The target was the terminase small subunit from Pseudomonadota, or possibly one domain of it: MRPRNEEASMLSRELDILMGERQRLLEVVGAAAALIASLDSRALPPTAVKSADLVATSINALSDETLRDALAAVRAEIEDGEPDDGEREGERVVSH

The starting design was an antibody Fv: VH: QVQLVQSGAEVKKPGESVKVSCKASGYSFIIFKMHWVRQAPGQGLEWMGWIAALLGKIQYNEKFKGRVTITADKSTSTAYMELSSLRSEDTAVYYCARVFLHTAYWGQGTTVTVSS VL: DIQMTQSPSSLSASVGDRVTITCKASQNVDDHLAWYQQKPGKAPKLLISSATYLQSGVPSRFSGSGSGTDFTLTISSLQPEDFATYFCQQDYSYPWTFGQGTKVEIK

Backbone model:
Amino acid sequence: MRPRNEEASMLSRELDILMGERQRLLEVVGAAAALIASLDSRALPPTAVKSADLVATSINALSDETLRDALAAVRAEIEDGEPDDGEREGERVVSH
Amino acid sequence: QVQLVQSGAEVKKPGESVKVSCKASGYSFIIFKMHWVRQAPGQGLEWMGWIAALLGKIQYNEKFKGRVTITADKSTSTAYMELSSLRSEDTAVYYCARVFLHTAYWGQGTTVTVSS
Amino acid sequence: DIQMTQSPSSLSASVGDRVTITCKASQNVDDHLAWYQQKPGKAPKLLISSATYLQSGVPSRFSGSGSGTDFTLTISSLQPEDFATYFCQQDYSYPWTFGQGTKVEIK
Repeated sequence: MRPRNEEASMLSRELDILMGERQRLLEVVGAAAALIASLDSRALPPTAVKSADLVATSINALSDETLRDALAAVRAEIEDGEPDDGEREGERVVSH
Repeated sequence: QVQLVQSGAEVKKPGESVKVSCKASGYSFIIFKMHWVRQAPGQGLEWMGWIAALLGKIQYNEKFKGRVTITADKSTSTAYMELSSLRSEDTAVYYCARVFLHTAYWGQGTTVTVSS
Repeated sequence: DIQMTQSPSSLSASVGDRVTITCKASQNVDDHLAWYQQKPGKAPKLLISSATYLQSGVPSRFSGSGSGTDFTLTISSLQPEDFATYFCQQDYSYPWTFGQGTKVEIK
């Protein structure tokens, strides 16, 4: 019975919430992947090594499709944001 | 589990080029640097360069700049190292390696022999 | 480029001996030093990263120490499977550079 209208509205609302949450998680994953890709291990303080390894391991456990979606969510900033020659041997990471 | 499988041994003449492949599996190929390292017979290891496929970044050891080309194919998770204008001194075992933080995975090595 | 100098270039030792290999960098590399083991016909095997961090599956008889320019690999009680060539490597800056190697031979 008109459960169609009320059930459809509730389901649509739940779907919107889940899709919003998924999009935010993909953005976090995409940013984390870009962070891992830009890391030079020599710059990482010892207290961060275990956490960085956990991030990398978690990303490696994703399906290829999910990782692709996550990278697409942040793609423009990853691909276009590095015009300098960020290959300098740890200059940015050894400052302090 | 992480595996790096390299192409087979090559015999080349001076002046030719060689292209070695390294197929990666068991991890997200595009987010980690792939390094290339060689070892001449009875000698130490020599770093040649790396590629980071996600970032589109490459760095070469200046010793080989102009002769070495490192590329990657994201769709096949395969890295390539091409060395041109080969000399007898380029006779070595060529390795690919994925090194990140406290982990290192090495390919089995590809022997390249340059002789007349 | 950072030059890595190992000492000695070779040594002979008996099973059970304590073996010490040193590595000196031409400039400061903080703790960014790795030790590799290599057996004939095989790829290098990472033993120690960041000067002192022992890799999973590597026996506790292996240890690393040092920082800055002077580093040491120690094998507290040499075993038959430890006869190999050992290399240090700095990953402080590119190009990565390796020591010339130390060959550990059975006596």

All structures and changes in binding described here were computed, and none was measured at the bench.

## Variant 1: H:His102 and L:Tyr94

We begin with two replacements, H:histidine 102 to phenylalanine and L:tyrosine 94 to threonine, which together left predicted affinity about the same. (H: and L: mark the antibody's heavy and light chains, target residues have no prefix, and each chain is numbered sequentially.)

The phenylalanine settled against the target's Val49, which the histidine had only grazed. However, the threonine gave up the tyrosine's contact with Arg42, and as the pose shifted, L:Tyr92 lost its backbone hydrogen bond to that arginine. Gains and losses may have cancelled, and the starting design stayed.

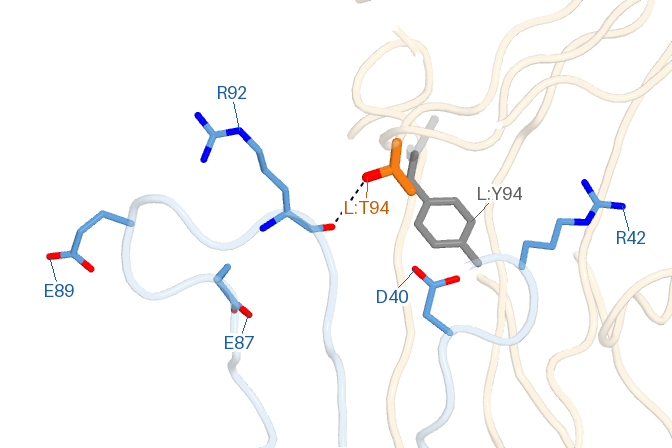
L:tyrosine 94 to threonine is shown with the old side chain in gray, the new one in orange, and target residues, including Asp40 and Arg42, in blue. These views use one predicted model apiece and draw its polar contacts as dashes; the description keeps to bonds found in a majority of the models.

## Variant 2: L:Asp91

Changing L:aspartate 91 to glutamate was predicted to strengthen binding. The aspartate, in CDR-L3, had hardly reached Ser41 and Arg42. Glutamate carries the same charge on a side chain one carbon longer, and it lay against Arg42 and formed a salt bridge.

The antibody also moved, giving H:Leu101 a backbone hydrogen bond to Arg42 while L:Tyr92 and L:Tyr94 let go of it. The extra reach was the likely source of the gain, and this became the best design so far.

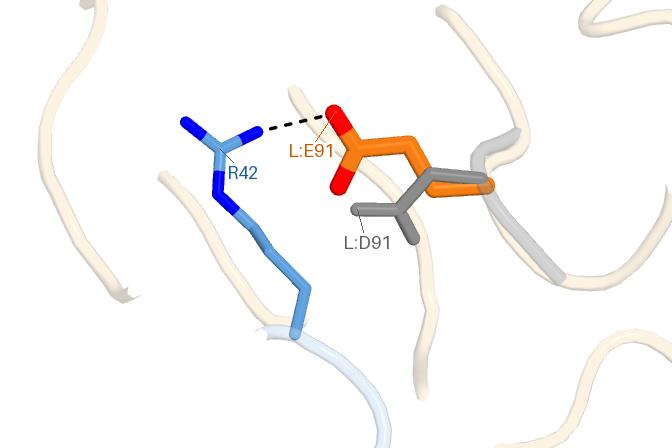
L:aspartate 91 to glutamate is shown beside the target's Arg42, with the old binder laid onto the new pose.

## Variant 3: H:Ile31 and H:Leu55

With H:isoleucine 31 to arginine and H:leucine 55 to isoleucine, predicted affinity fell. H:Ile31 had rested against Ile36 and Ile59 and shared a backbone hydrogen bond with Ala37. The arginine left Ile36 and Ala37, bonding instead to the backbone of Ile59, Asn60 and Leu62 and pairing with Asp64. Meanwhile, H:Ile55 kept Ala34 but lost Ala37 and Ser38.

The new polar contacts apparently could not repay the looser fit along the helix carrying Ala37, although neither replacement could be blamed alone. Both were dropped.

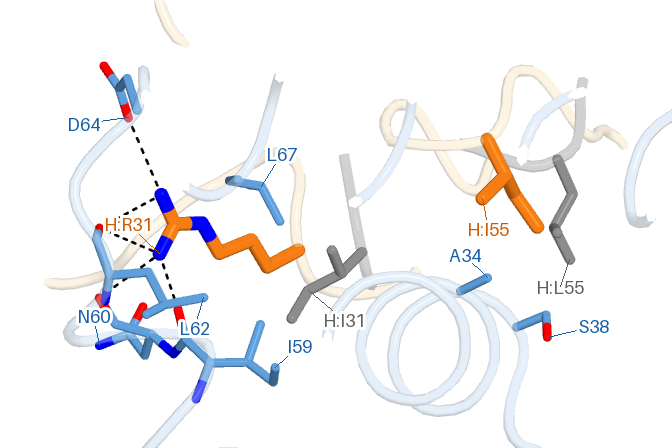
H:isoleucine 31 to arginine and H:leucine 55 to isoleucine appear with target residues including Ala34, Ser38, Ile59, Asn60 and Asp64.

## Variant 4: H:Phe100

Next came H:phenylalanine 100 to lysine, computed to be highly unfavorable. This CDR-H3 ring had sat among Ile36, Ser41 and Ala56. The lysine variant could not be placed reliably on the target, so there were no new contacts to interpret. A flexible, charged side chain was probably a poor match for this largely nonpolar patch, and the phenylalanine stayed.

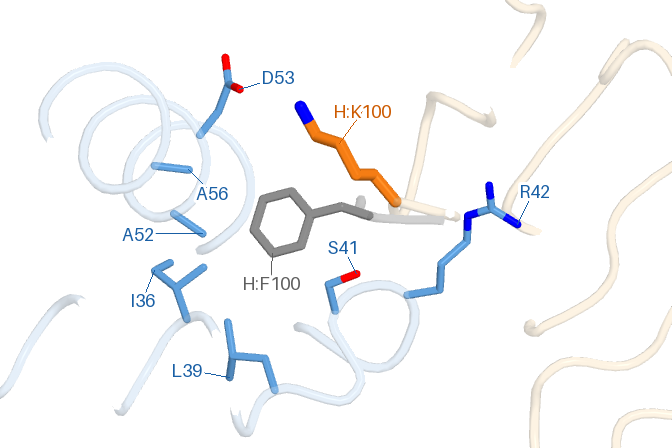
H:phenylalanine 100 to lysine is laid onto the earlier pose, near the target's Ile36, Ser41 and Ala56.

## Variant 5: H:Gly56

The replacement of H:glycine 56 to glutamate made little difference to predicted binding. The glycine had just brushed Arg88, and in a shifted pose the glutamate leaned on Val94, near the target's C-terminus. Its charge found no salt-bridge partner, perhaps explaining the lack of benefit. It was not carried forward.

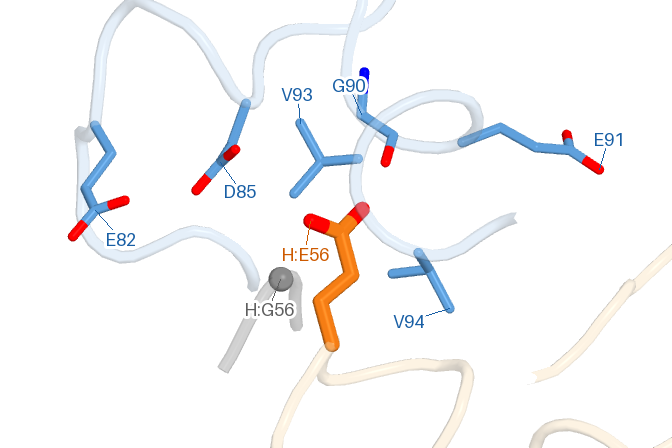
H:glycine 56 to glutamate appears with target residues including Glu82, Asp85, Val93 and Val94.

## Variant 6: H:Leu54 and H:Val99

When H:leucine 54 to lysine was combined with H:valine 99 to methionine, predicted affinity decreased sharply. H:Leu54 had covered a hydrophobic surface made of Ala33, Ala34, Ala37 and Leu71, while H:Val99 had touched Arg42.

No trustworthy arrangement of the complex emerged. Burying a lysine on that surface would plausibly be costly, but the longer methionine might also have crowded Arg42. The pair was discarded with the cause unresolved.

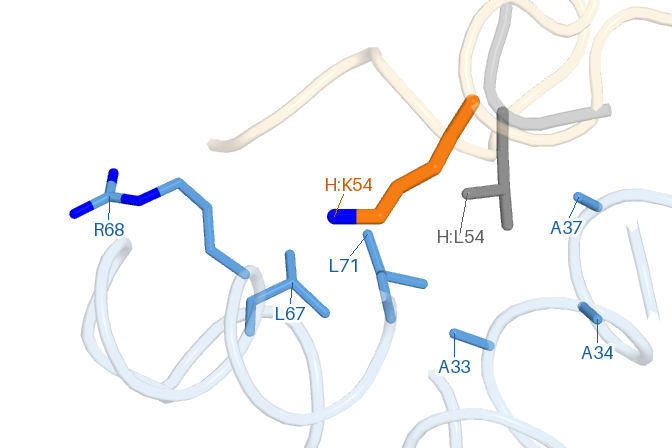
H:leucine 54 to lysine is superimposed on the earlier pose, beside the target's Ala33, Ala34, Ala37 and Leu71.

## Variant 7: L:Ser49 and L:Trp96

On the light chain, L:serine 49 to valine came with L:tryptophan 96 to arginine, and predicted affinity rose. The serine, a framework residue, had only skimmed Arg42, whereas valine fitted against it. The tryptophan had made no consistent target contact, whereas arginine formed a salt bridge with Asp40.

Both made chemical sense: valine offered a nonpolar surface to the long side chain of Arg42, and the new positive charge complemented an acid. Either or both could have produced the gain, and they entered the best design so far together.

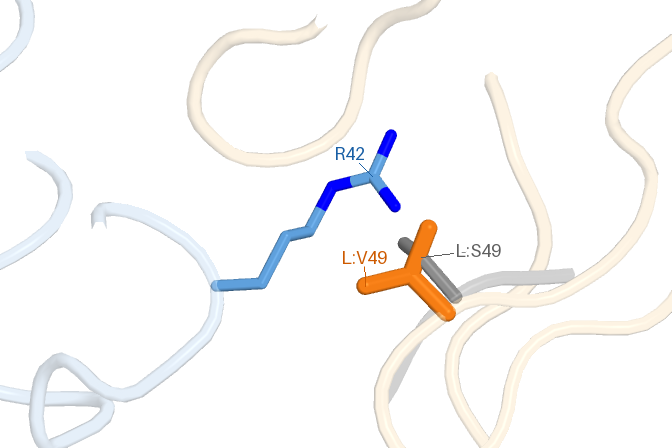
L:serine 49 to valine is shown next to the target's Arg42.

## Variant 8: L:Glu91

Taking L:glutamate 91 to glutamine was predicted to weaken binding greatly. Glutamine is nearly the same size but neutral. The salt bridge to Arg42 vanished, leaving only a glancing contact, and H:Val99 also lost Arg42 as the pose moved.

Recall that aspartate had offered the charge without the length, and glutamine now offered the length without the charge. The position seemed to need both, so glutamate was retained.

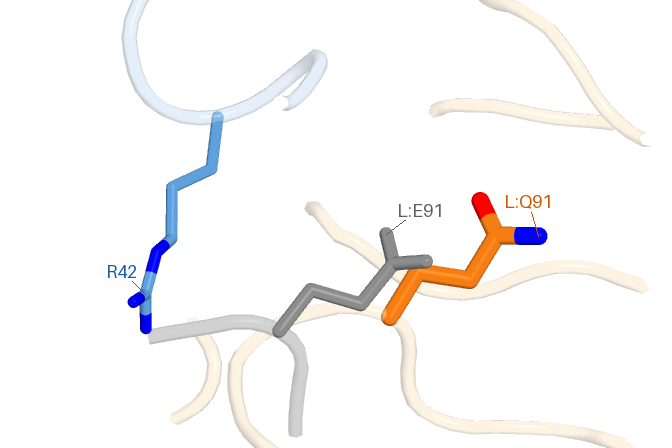
L:glutamate 91 to glutamine is drawn with the target's Arg42.

## Variant 9: H:Ala52

In CDR-H2, H:alanine 52 to valine was computed to be favorable. The alanine had scarcely met the target's Ala37, and the larger valine nestled against it. H:Leu54 lost its contact with Ala33, but the overall pose held. Valine probably filled a small nonpolar gap, and it joined the best design so far.

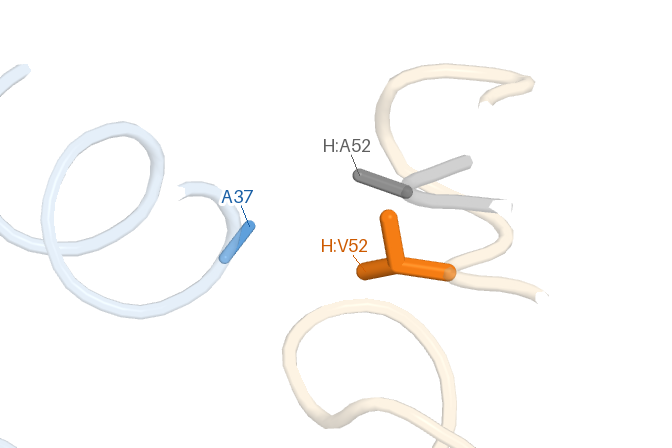
H:alanine 52 to valine is shown beside the target's Ala37.

## Variant 10: H:Val52

Adding one more carbon, H:valine 52 to isoleucine, made predicted affinity fall. Isoleucine still touched Ala37, but its neighbors came away from the helix: H:Leu54 lost Ala37 and H:Leu55 lost Ser38. A contact did appear between H:Thr71 and the target's Glu91. The three residues tried here suggested a space that alanine underfilled and isoleucine overfilled, and valine remained.

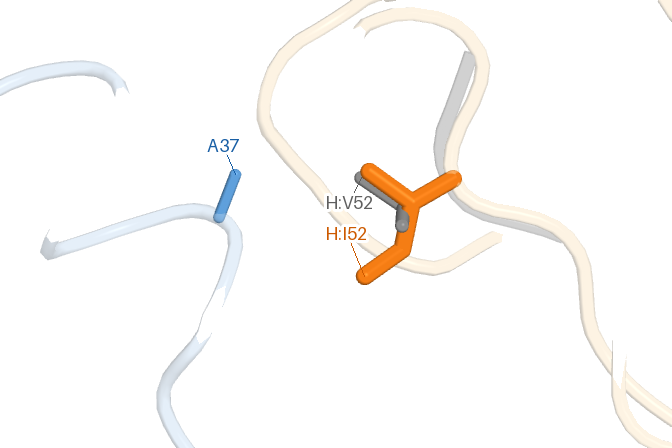
H:valine 52 to isoleucine appears at the target's Ala37, with the old binder laid onto the new pose.

## Variant 11: H:Leu101

With H:leucine 101 to phenylalanine, predicted affinity decreased steeply. The leucine had fitted among Ser41, Val49, Ala52 and Asp53. Phenylalanine preserved the backbone hydrogen bonds to Ser41 and Arg42 and reached Leu44 and Ala48, but it lost Asp53.

The pose shifted too, breaking the backbone hydrogen bond from H:Thr103 to Arg42 and separating L:His32 from Ala43. The ring may have been too bulky to fit without disturbing its surroundings, and leucine was kept.

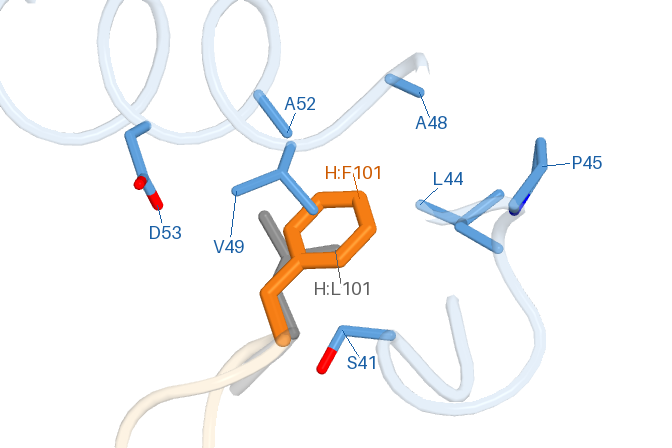
H:leucine 101 to phenylalanine is shown among the target's Ser41, Leu44, Ala48, Val49, Ala52 and Asp53, with the old binder laid onto the new pose.

## Variant 12: H:Ser28

Over in CDR-H1, H:serine 28 to lysine increased predicted affinity. The serine had hydrogen-bonded only to Asn60. Lysine kept the backbone bond, stretched along Ile59, Asn60 and Leu67, donated a hydrogen bond to the backbone of Leu62, and formed a salt bridge with Asp64.

Its nonpolar stem and charged tip seemed well matched to this mixed surface. H:Arg31 had reached the same residues in variant 3, but here H:Ile31 and H:Leu55 stayed in place, which may explain the difference. This became the best design so far.

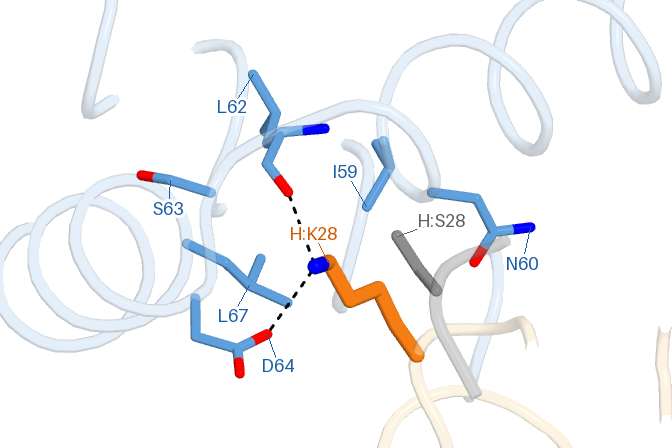
H:serine 28 to lysine appears with target residues including Ile59, Asn60, Leu62, Asp64 and Leu67.

## Variant 13: H:Thr103

Trimming H:threonine 103 to serine left predicted binding essentially unchanged. Both residues made the same backbone hydrogen bond to Arg42, so threonine's extra methyl group probably contributed little. The design kept its threonine.

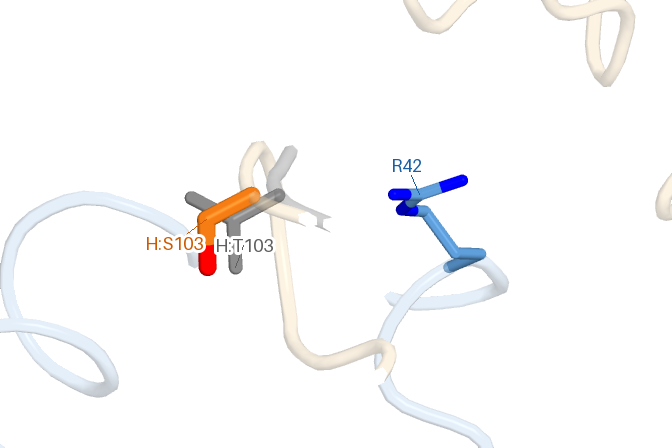
H:threonine 103 to serine is drawn beside the target's Arg42.

## Variant 14: H:Leu101 revisited

The replacement of H:leucine 101 to phenylalanine returned, now alongside H:Lys28, and was again computed to be unfavorable, though less severely. Once more the backbone hydrogen bonds survived, the ring traded Asp53 for Leu44, and the pose moved. This time H:Ile31 slipped off Ile59 and picked up Ala33. Seeing a loss in both backgrounds supported the idea that leucine's shape suited this site better, and it stayed.

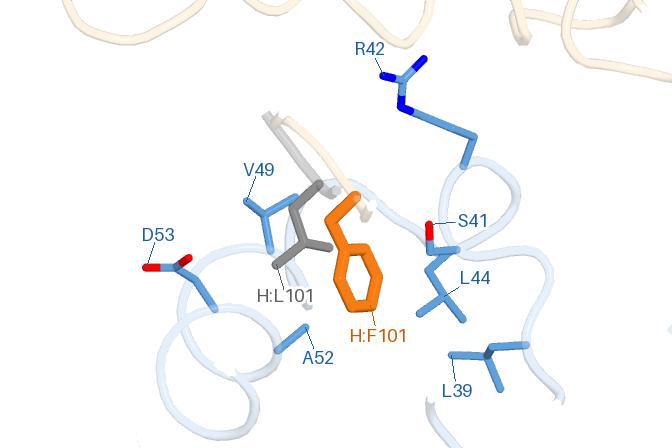
H:leucine 101 to phenylalanine is shown with target residues including Ser41, Arg42, Leu44, Ala52 and Asp53.

## Variant 15: H:Phe100 revisited

Changing H:phenylalanine 100 to leucine was predicted to weaken binding by a wide margin. Leucine touched Leu39 instead of Ile36, Ser41 and Ala56. In the altered pose, H:Leu101 lost its backbone hydrogen bonds and H:Val99 left Arg42. Although L:His32 and L:Tyr92 gained contacts with that arginine, the like charge of L:Arg96 also came close to it.

With both lysine and leucine faring poorly, the ring's size and shape appeared to matter as well as its nonpolar character. Phenylalanine was retained.

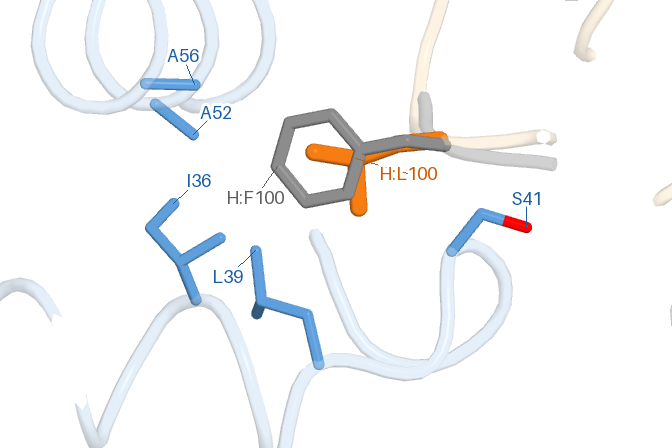
H:phenylalanine 100 to leucine appears among the target's Ile36, Leu39, Ser41, Ala52 and Ala56.

## The final design and what the predictions favored

The overall best design was variant 12, with a confidently modelled interface and predicted binding far stronger than at the start. It carried H:serine 28 to lysine, H:alanine 52 to valine, L:serine 49 to valine, L:aspartate 91 to glutamate and L:tryptophan 96 to arginine.

Its sequence was: VH: QVQLVQSGAEVKKPGESVKVSCKASGYKFIIFKMHWVRQAPGQGLEWMGWIVALLGKIQYNEKFKGRVTITADKSTSTAYMELSSLRSEDTAVYYCARVFLHTAYWGQGTTVTVSS VL: DIQMTQSPSSLSASVGDRVTITCKASQNVDDHLAWYQQKPGKAPKLLIVSATYLQSGVPSRFSGSGSGTDFTLTISSLQPEDFATYFCQQEYSYPRTFGQGTKVEIK

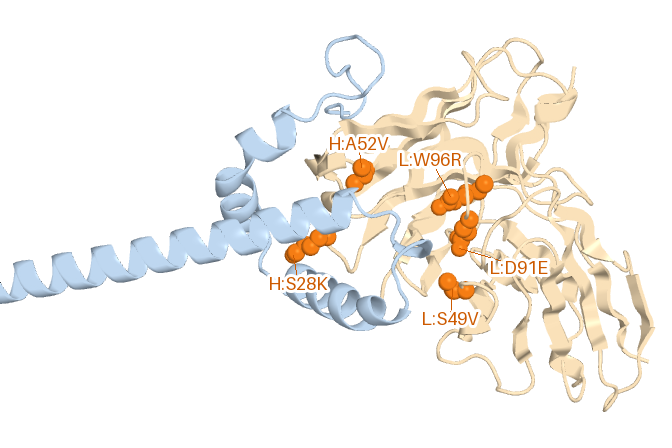
The whole final complex is shown with the target in pale blue, the binder in pale orange, and the side chains that differ from the start as orange spheres.

So what did this target want from a binder? First, the predictions favored complementary charges with enough reach: glutamate at L:91 for Arg42, and lysine at H:28 for Asp64 and its surroundings. Arginine at L:96, facing Asp40, and valine at L:49, against Arg42, were favored as a pair.

Second, they favored closely fitted hydrophobic side chains against the target's helices: phenylalanine at H:100, leucine at H:101 and valine at H:52. H:Ile31, H:Leu54, H:Leu55 and H:Val99 also looked worth preserving, although each was changed only alongside another residue.

They disfavored shortening or neutralizing the acid at L:91, removing the ring at H:100, and going larger than valine at H:52 or leucine at H:101. Above all, they favored new contacts that left this hydrophobic core well seated.